User: The target is coproporphyrinogen III oxidase from Bacillota. The site mixes charged side chains, aromatic rings and exposed loop backbone, so a binder must cover greasy surface while compensating polar groups for the water they lose. Which side chains suit it?

Target sequence: MALKHEFSIVDKSYRGYEIFENMETILISDDIILYIKDSLEWINTIWNGNSINKGINYYGYSIIENKQIFKLIKIIEAWKCLFSLATEDFYLTGCFCIHDESYEKLFLKKNKLLIELESLIFLCKKAIKKDKNILHRGI

Starting minibinder: MTDRQYHQMVKEKTADYVESLLANGEEPTDEKVKQFIDDNVPDEYKPIFEINQFVFKVLREVASR

Expert: Each variant can be compared with the baseline, the best design so far. All structures and binding outcomes here are predictions, with no measured affinities behind them.

User: What does Met1Val do at the start of the binder?

Expert: It is predicted to be harmless. Either side chain in this loop position only grazes the target's Cys97 and His99, so little is at stake.

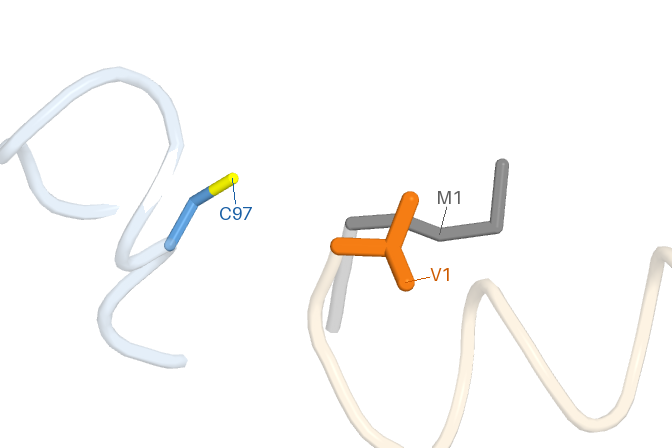
Met1Val near target Cys97, with the old side chain gray, the new one orange and the target blue. In every panel, a dashed line is a polar contact in that particular model; the text follows the consensus of the predictions, so the two can differ.

User: And His7Tyr, in helix 1?

Expert: This variant underperforms in silico. Like histidine, tyrosine rests against target Tyr59 and Ile139 and hydrogen-bonds to the Ile139 backbone. Elsewhere, binder Gln53 loses its hydrogen bond to the target's Gly138 backbone, so the larger ring may disturb the fit nearby.

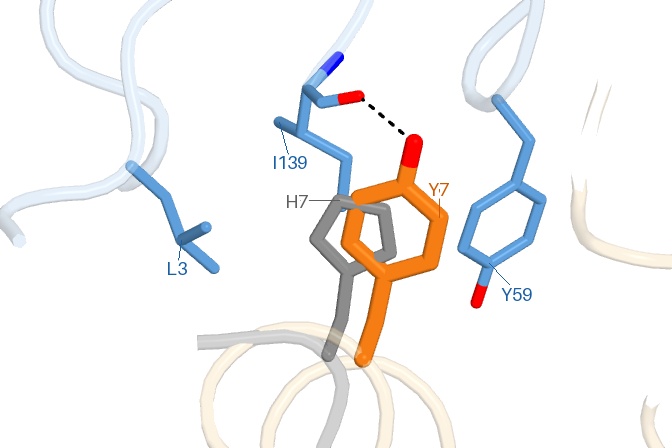
His7Tyr with target Leu3, Tyr59 and Ile139.

User: What about removing a charge with Asp3Asn?

Expert: Predicted affinity is essentially unchanged. This helix 1 residue just brushes target Tyr59 in either form, and its charge seems unimportant.

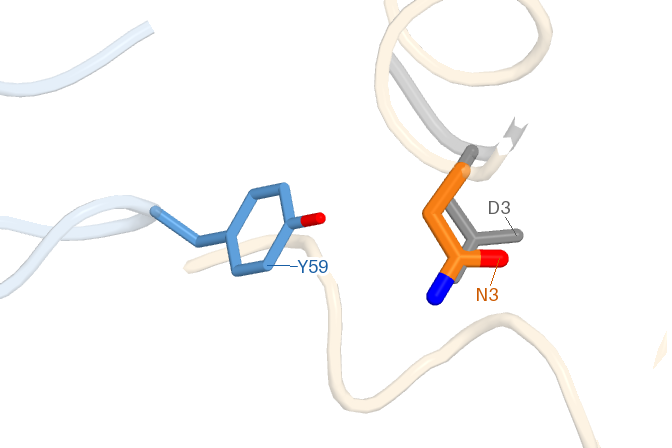
Asp3Asn beside target Tyr59.

User: How does Arg4Leu fare, one residue along?

Expert: It is predicted to bind more weakly. Arginine forms salt bridges with target Asp30, Asp31 and Glu104 and lies against Leu34. Leucine touches target Leu3 and Tyr58 instead, and cannot pair with the acids, which probably explains the loss. Binder Thr2 also loses its packing against target Cys95 and Cys97 and its hydrogen bond to Glu104.

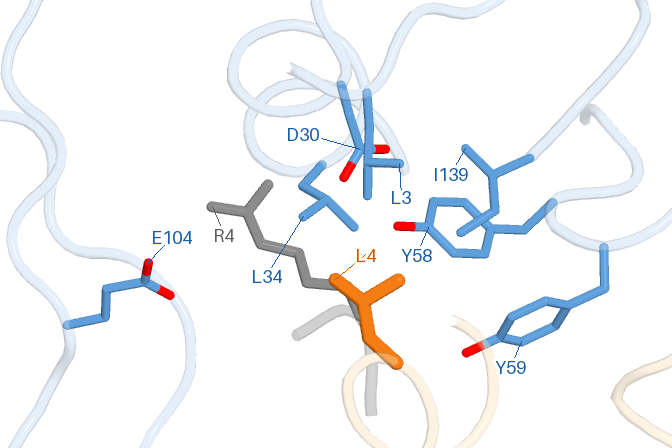
Arg4Leu among target residues including Leu3, Asp30, Tyr58 and Glu104.

User: What happens with Phe56Leu, in helix 4?

Expert: It ranks level with the baseline. Leucine keeps the ring's contacts with target Tyr17 and Glu18 but not Arg137, and binder Gln53 comes away from that tyrosine. A smaller hydrophobic group apparently suffices.

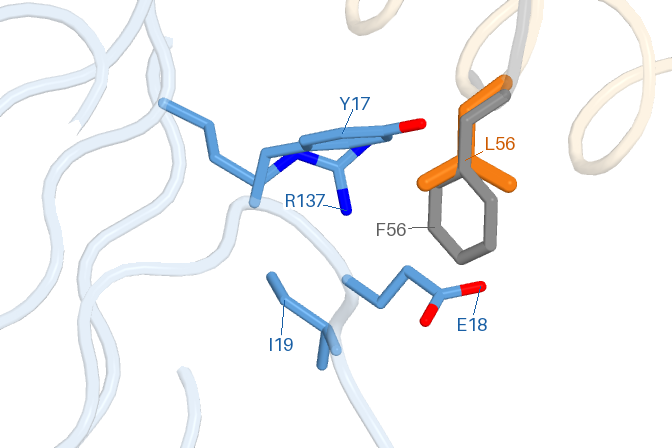
Phe56Leu with target Tyr17, Glu18, Ile19 and Arg137.

User: And Arg4Met?

Expert: Predicted affinity decreases sharply. The binder cannot be placed reliably, so there are no new contacts to read. Methionine is long and flexible but uncharged, which points to the missing salt bridges as the cause.

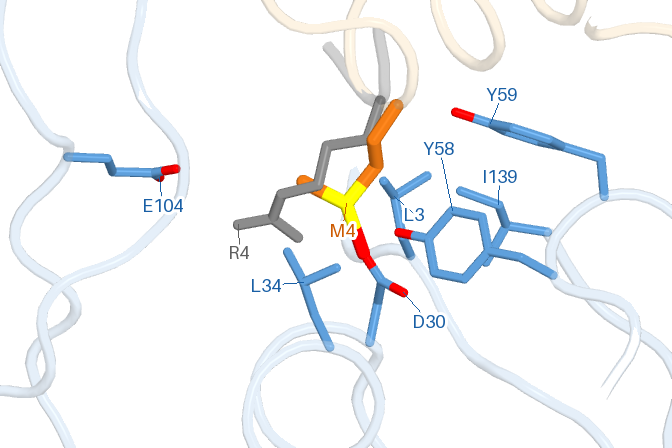
Arg4Met with target residues including Asp30, Leu34 and Glu104.

User: What does Met1Leu do?

Expert: It makes no appreciable difference in silico. The faint contact with target Cys97 remains, and the one with His99 disappears.

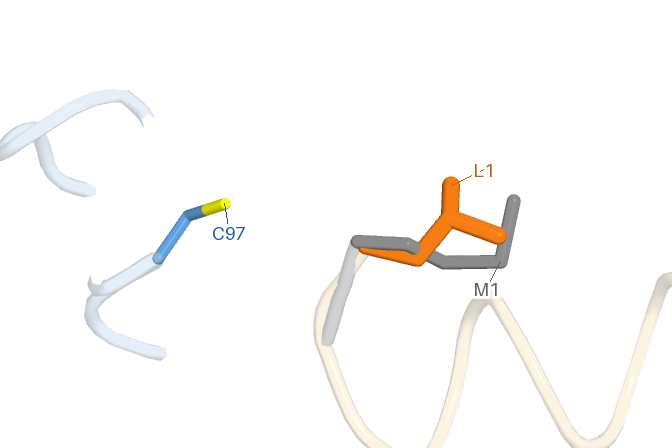
Met1Leu near target Cys97.

User: How about reversing a charge with Arg4Asp?

Expert: That ranks far worse, and no trustworthy bound arrangement emerges. A short, negative side chain would face the target acids that arginine pairs with, plausibly turning attraction into repulsion. The starting design is still the baseline.

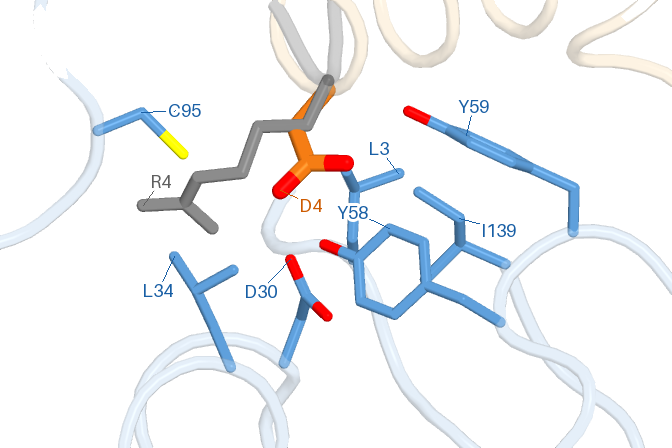
Arg4Asp laid onto the earlier design's pose, with target residues including Asp30, Leu34 and Cys95.

User: What about Ile48Leu, in helix 3?

Expert: It outperforms the starting design in silico and becomes the baseline. Both isomers sit against target Tyr59, but binder Gln53 now gains hydrogen bonds to the target's Tyr59 backbone and Arg137. Leucine branches farther from the main chain and generally suits helices better, so it may let this region settle more closely.

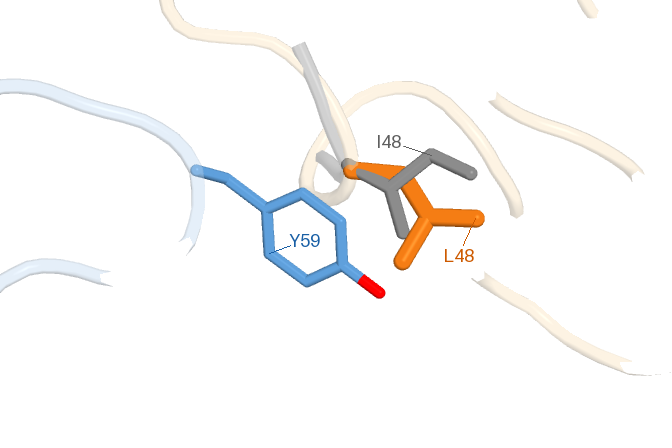
Ile48Leu beside target Tyr59.

User: With Leu48 in the binder, what does Arg60Gln do?

Expert: The mutation is predicted to be harmless. In this baseline the helix 4 arginine forms a salt bridge with target Glu6 but also lies near the positive Arg137. Glutamine keeps the hydrogen bond to the target's Ile19 backbone and adds one to Arg137. Binder Gln53 now leans on target Arg137, losing its hydrogen bonds to that residue and to the Tyr59 and Gly138 backbone. Relief from repulsion may offset the losses.

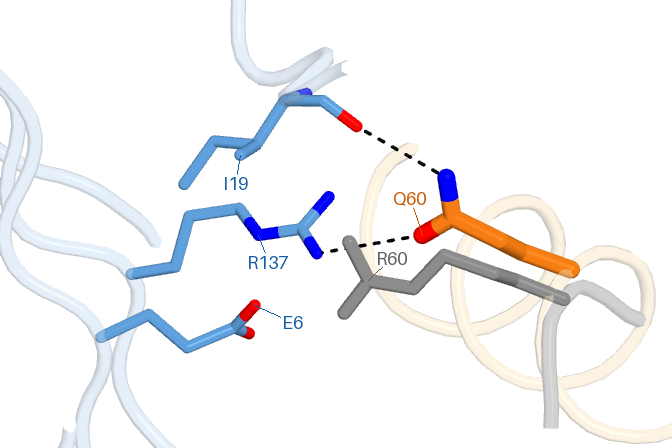
Arg60Gln with target Glu6, Ile19 and Arg137.

User: And adding a hydroxyl with Phe56Tyr?

Expert: Predicted affinity holds steady. The ring stays on target Tyr17 and Glu18, leaves Arg137 and gains a hydrogen bond to the Ile19 backbone. Binder Gln53 loses its bonds to target Tyr59 and Arg137, so the changes may cancel.

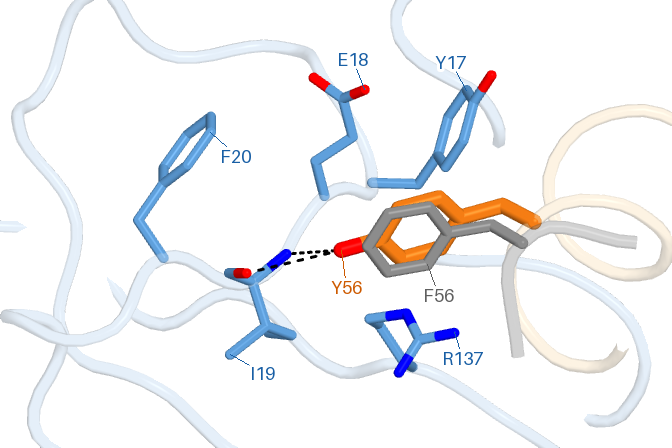
Phe56Tyr with target Tyr17, Glu18, Ile19, Phe20 and Arg137.

User: How does Arg60Thr compare?

Expert: It ranks about the same. Threonine makes no lasting contact with the target, and binder Gln53 loses its hydrogen bonds to target Tyr59, Arg137 and Gly138. The arginine's mix of attraction and repulsion seems worth little overall, though it stays in the baseline.

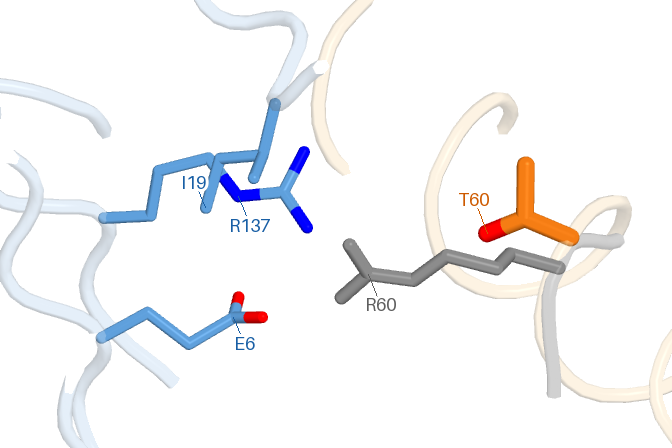
Arg60Thr with target Glu6, Ile19 and Arg137.

User: What about Gln53Met, also in helix 4?

Expert: This variant is predicted to bind more tightly and is carried forward. Glutamine lies against target Tyr17, Gly60 and Tyr61, hydrogen-bonding to Arg137 and the backbone of Tyr59, Gly60 and Gly138. Methionine gives up those bonds but keeps the packing and extends it to target Arg137 and Gly138. Binder Arg60 also loses its salt bridge to target Glu6. Burying an amide means stripping off its water, and glutamine's bonds may barely repay a cost that methionine largely avoids.

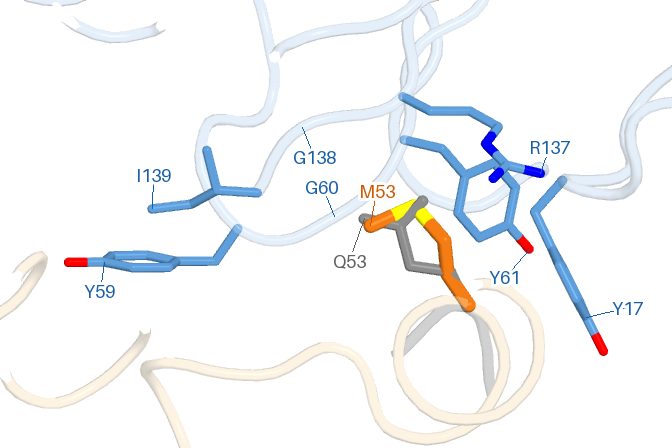
Gln53Met among target residues including Tyr17, Gly60, Tyr61, Arg137 and Gly138.

User: On that baseline, what does Arg4His do?

Expert: It underperforms badly in silico. Histidine touches target Leu34, Tyr58 and Cys95 and hydrogen-bonds to Glu104, but the salt bridges vanish. Binder Thr2 loses its own bond to target Glu104, while binder His7 gains contact with target Tyr59. A short, mostly neutral ring appears unable to replace arginine's charge and reach.

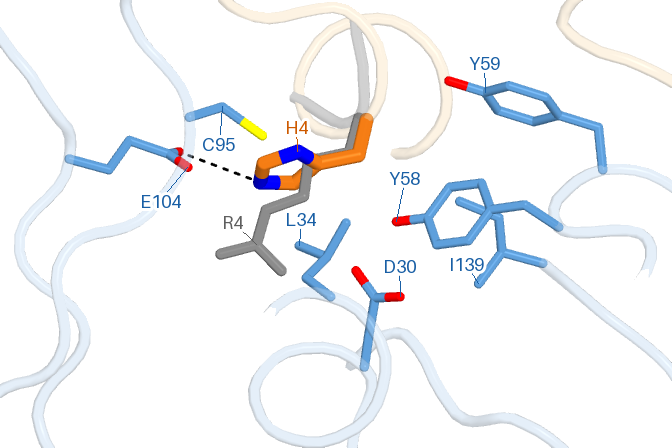
Arg4His with target residues including Asp30, Leu34, Tyr58, Cys95 and Glu104.

User: And Asn52Asp?

Expert: The ranking hardly moves. Both side chains rest on target Tyr17 from helix 4, and their similar shape may matter more than the charge.

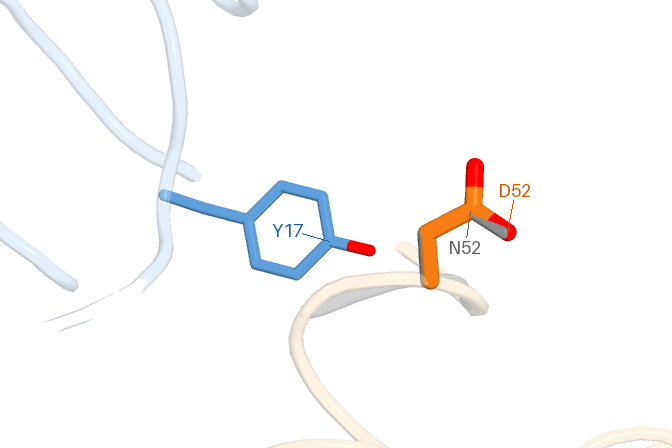
Asn52Asp beside target Tyr17.

User: What happens with Arg4Tyr?

Expert: It is predicted to be very harmful, leaving the binder without a dependable placement. Presumably a bulky, neutral ring cannot satisfy the target's acidic cluster.

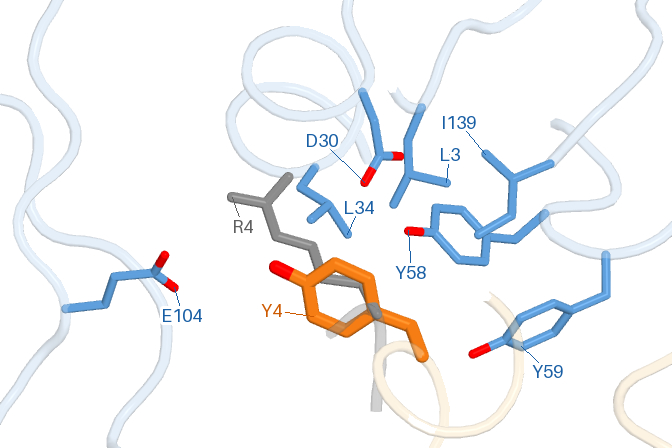
Arg4Tyr with target residues including Asp30, Leu34 and Glu104.

User: How does Arg4Met fare on the current baseline?

Expert: It is predicted to bind far more weakly. Methionine retains only the contact with target Leu3, and binder Thr2 loses its packing on target Cys95 and Cys97 and its bond to Glu104. Binder His7 picks up target Tyr59 and binder Arg60 regains target Glu6, but these apparently cannot make up for the salt bridges lost at position 4.

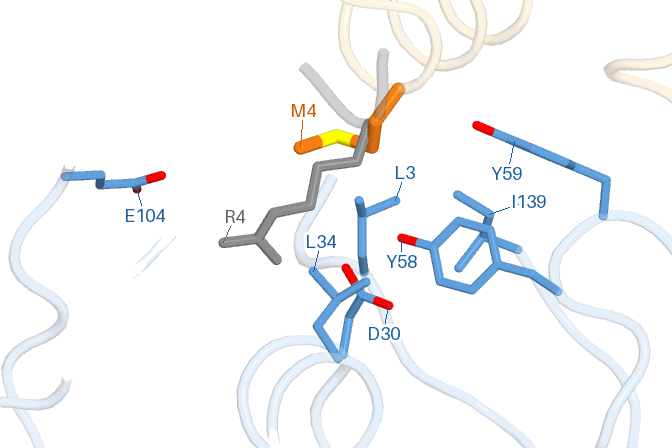
Arg4Met with target residues including Leu3, Asp30 and Glu104.

User: Which design is best overall?

Expert: The Ile48Leu/Gln53Met design, which ranks far better than the start and has a confidently predicted interface.

Its sequence: MTDRQYHQMVKEKTADYVESLLANGEEPTDEKVKQFIDDNVPDEYKPLFEINMFVFKVLREVASR

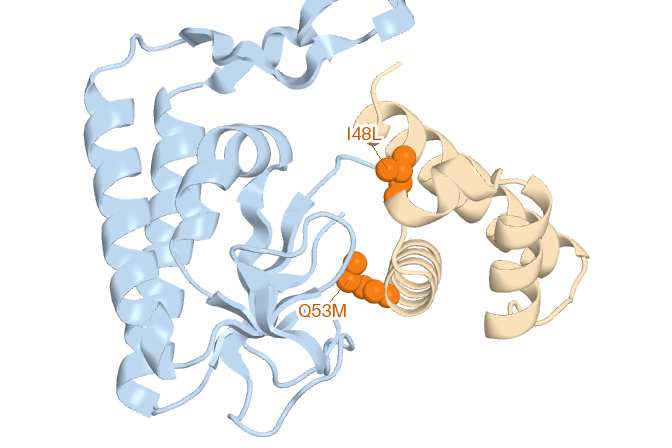
The final complex, with the target pale blue, the binder pale orange and the Ile48Leu/Gln53Met side chains as orange spheres.

User: So what does this target want from a binder?

Expert: The predictions favor arginine at binder position 4, facing target Asp30, Asp31 and Glu104. They also favor well-fitted hydrophobic side chains: leucine at 48 against target Tyr59, and methionine at 53 among target Tyr17, Gly60, Tyr61, Arg137 and Gly138. At 7, histidine is preferred to tyrosine.

Around these, binder Thr2 hydrogen-bonds to target Glu104, and binder Gln8, Glu50 and Lys57 bond to the target's backbone, though no mutation tests their worth. Binder positions 1, 3, 52, 56 and 60 tolerate the substitutions tried, without predicted gain. Above all, the predictions argue against trading the binder's Arg4 for a neutral or acidic residue, even one that finds new contacts.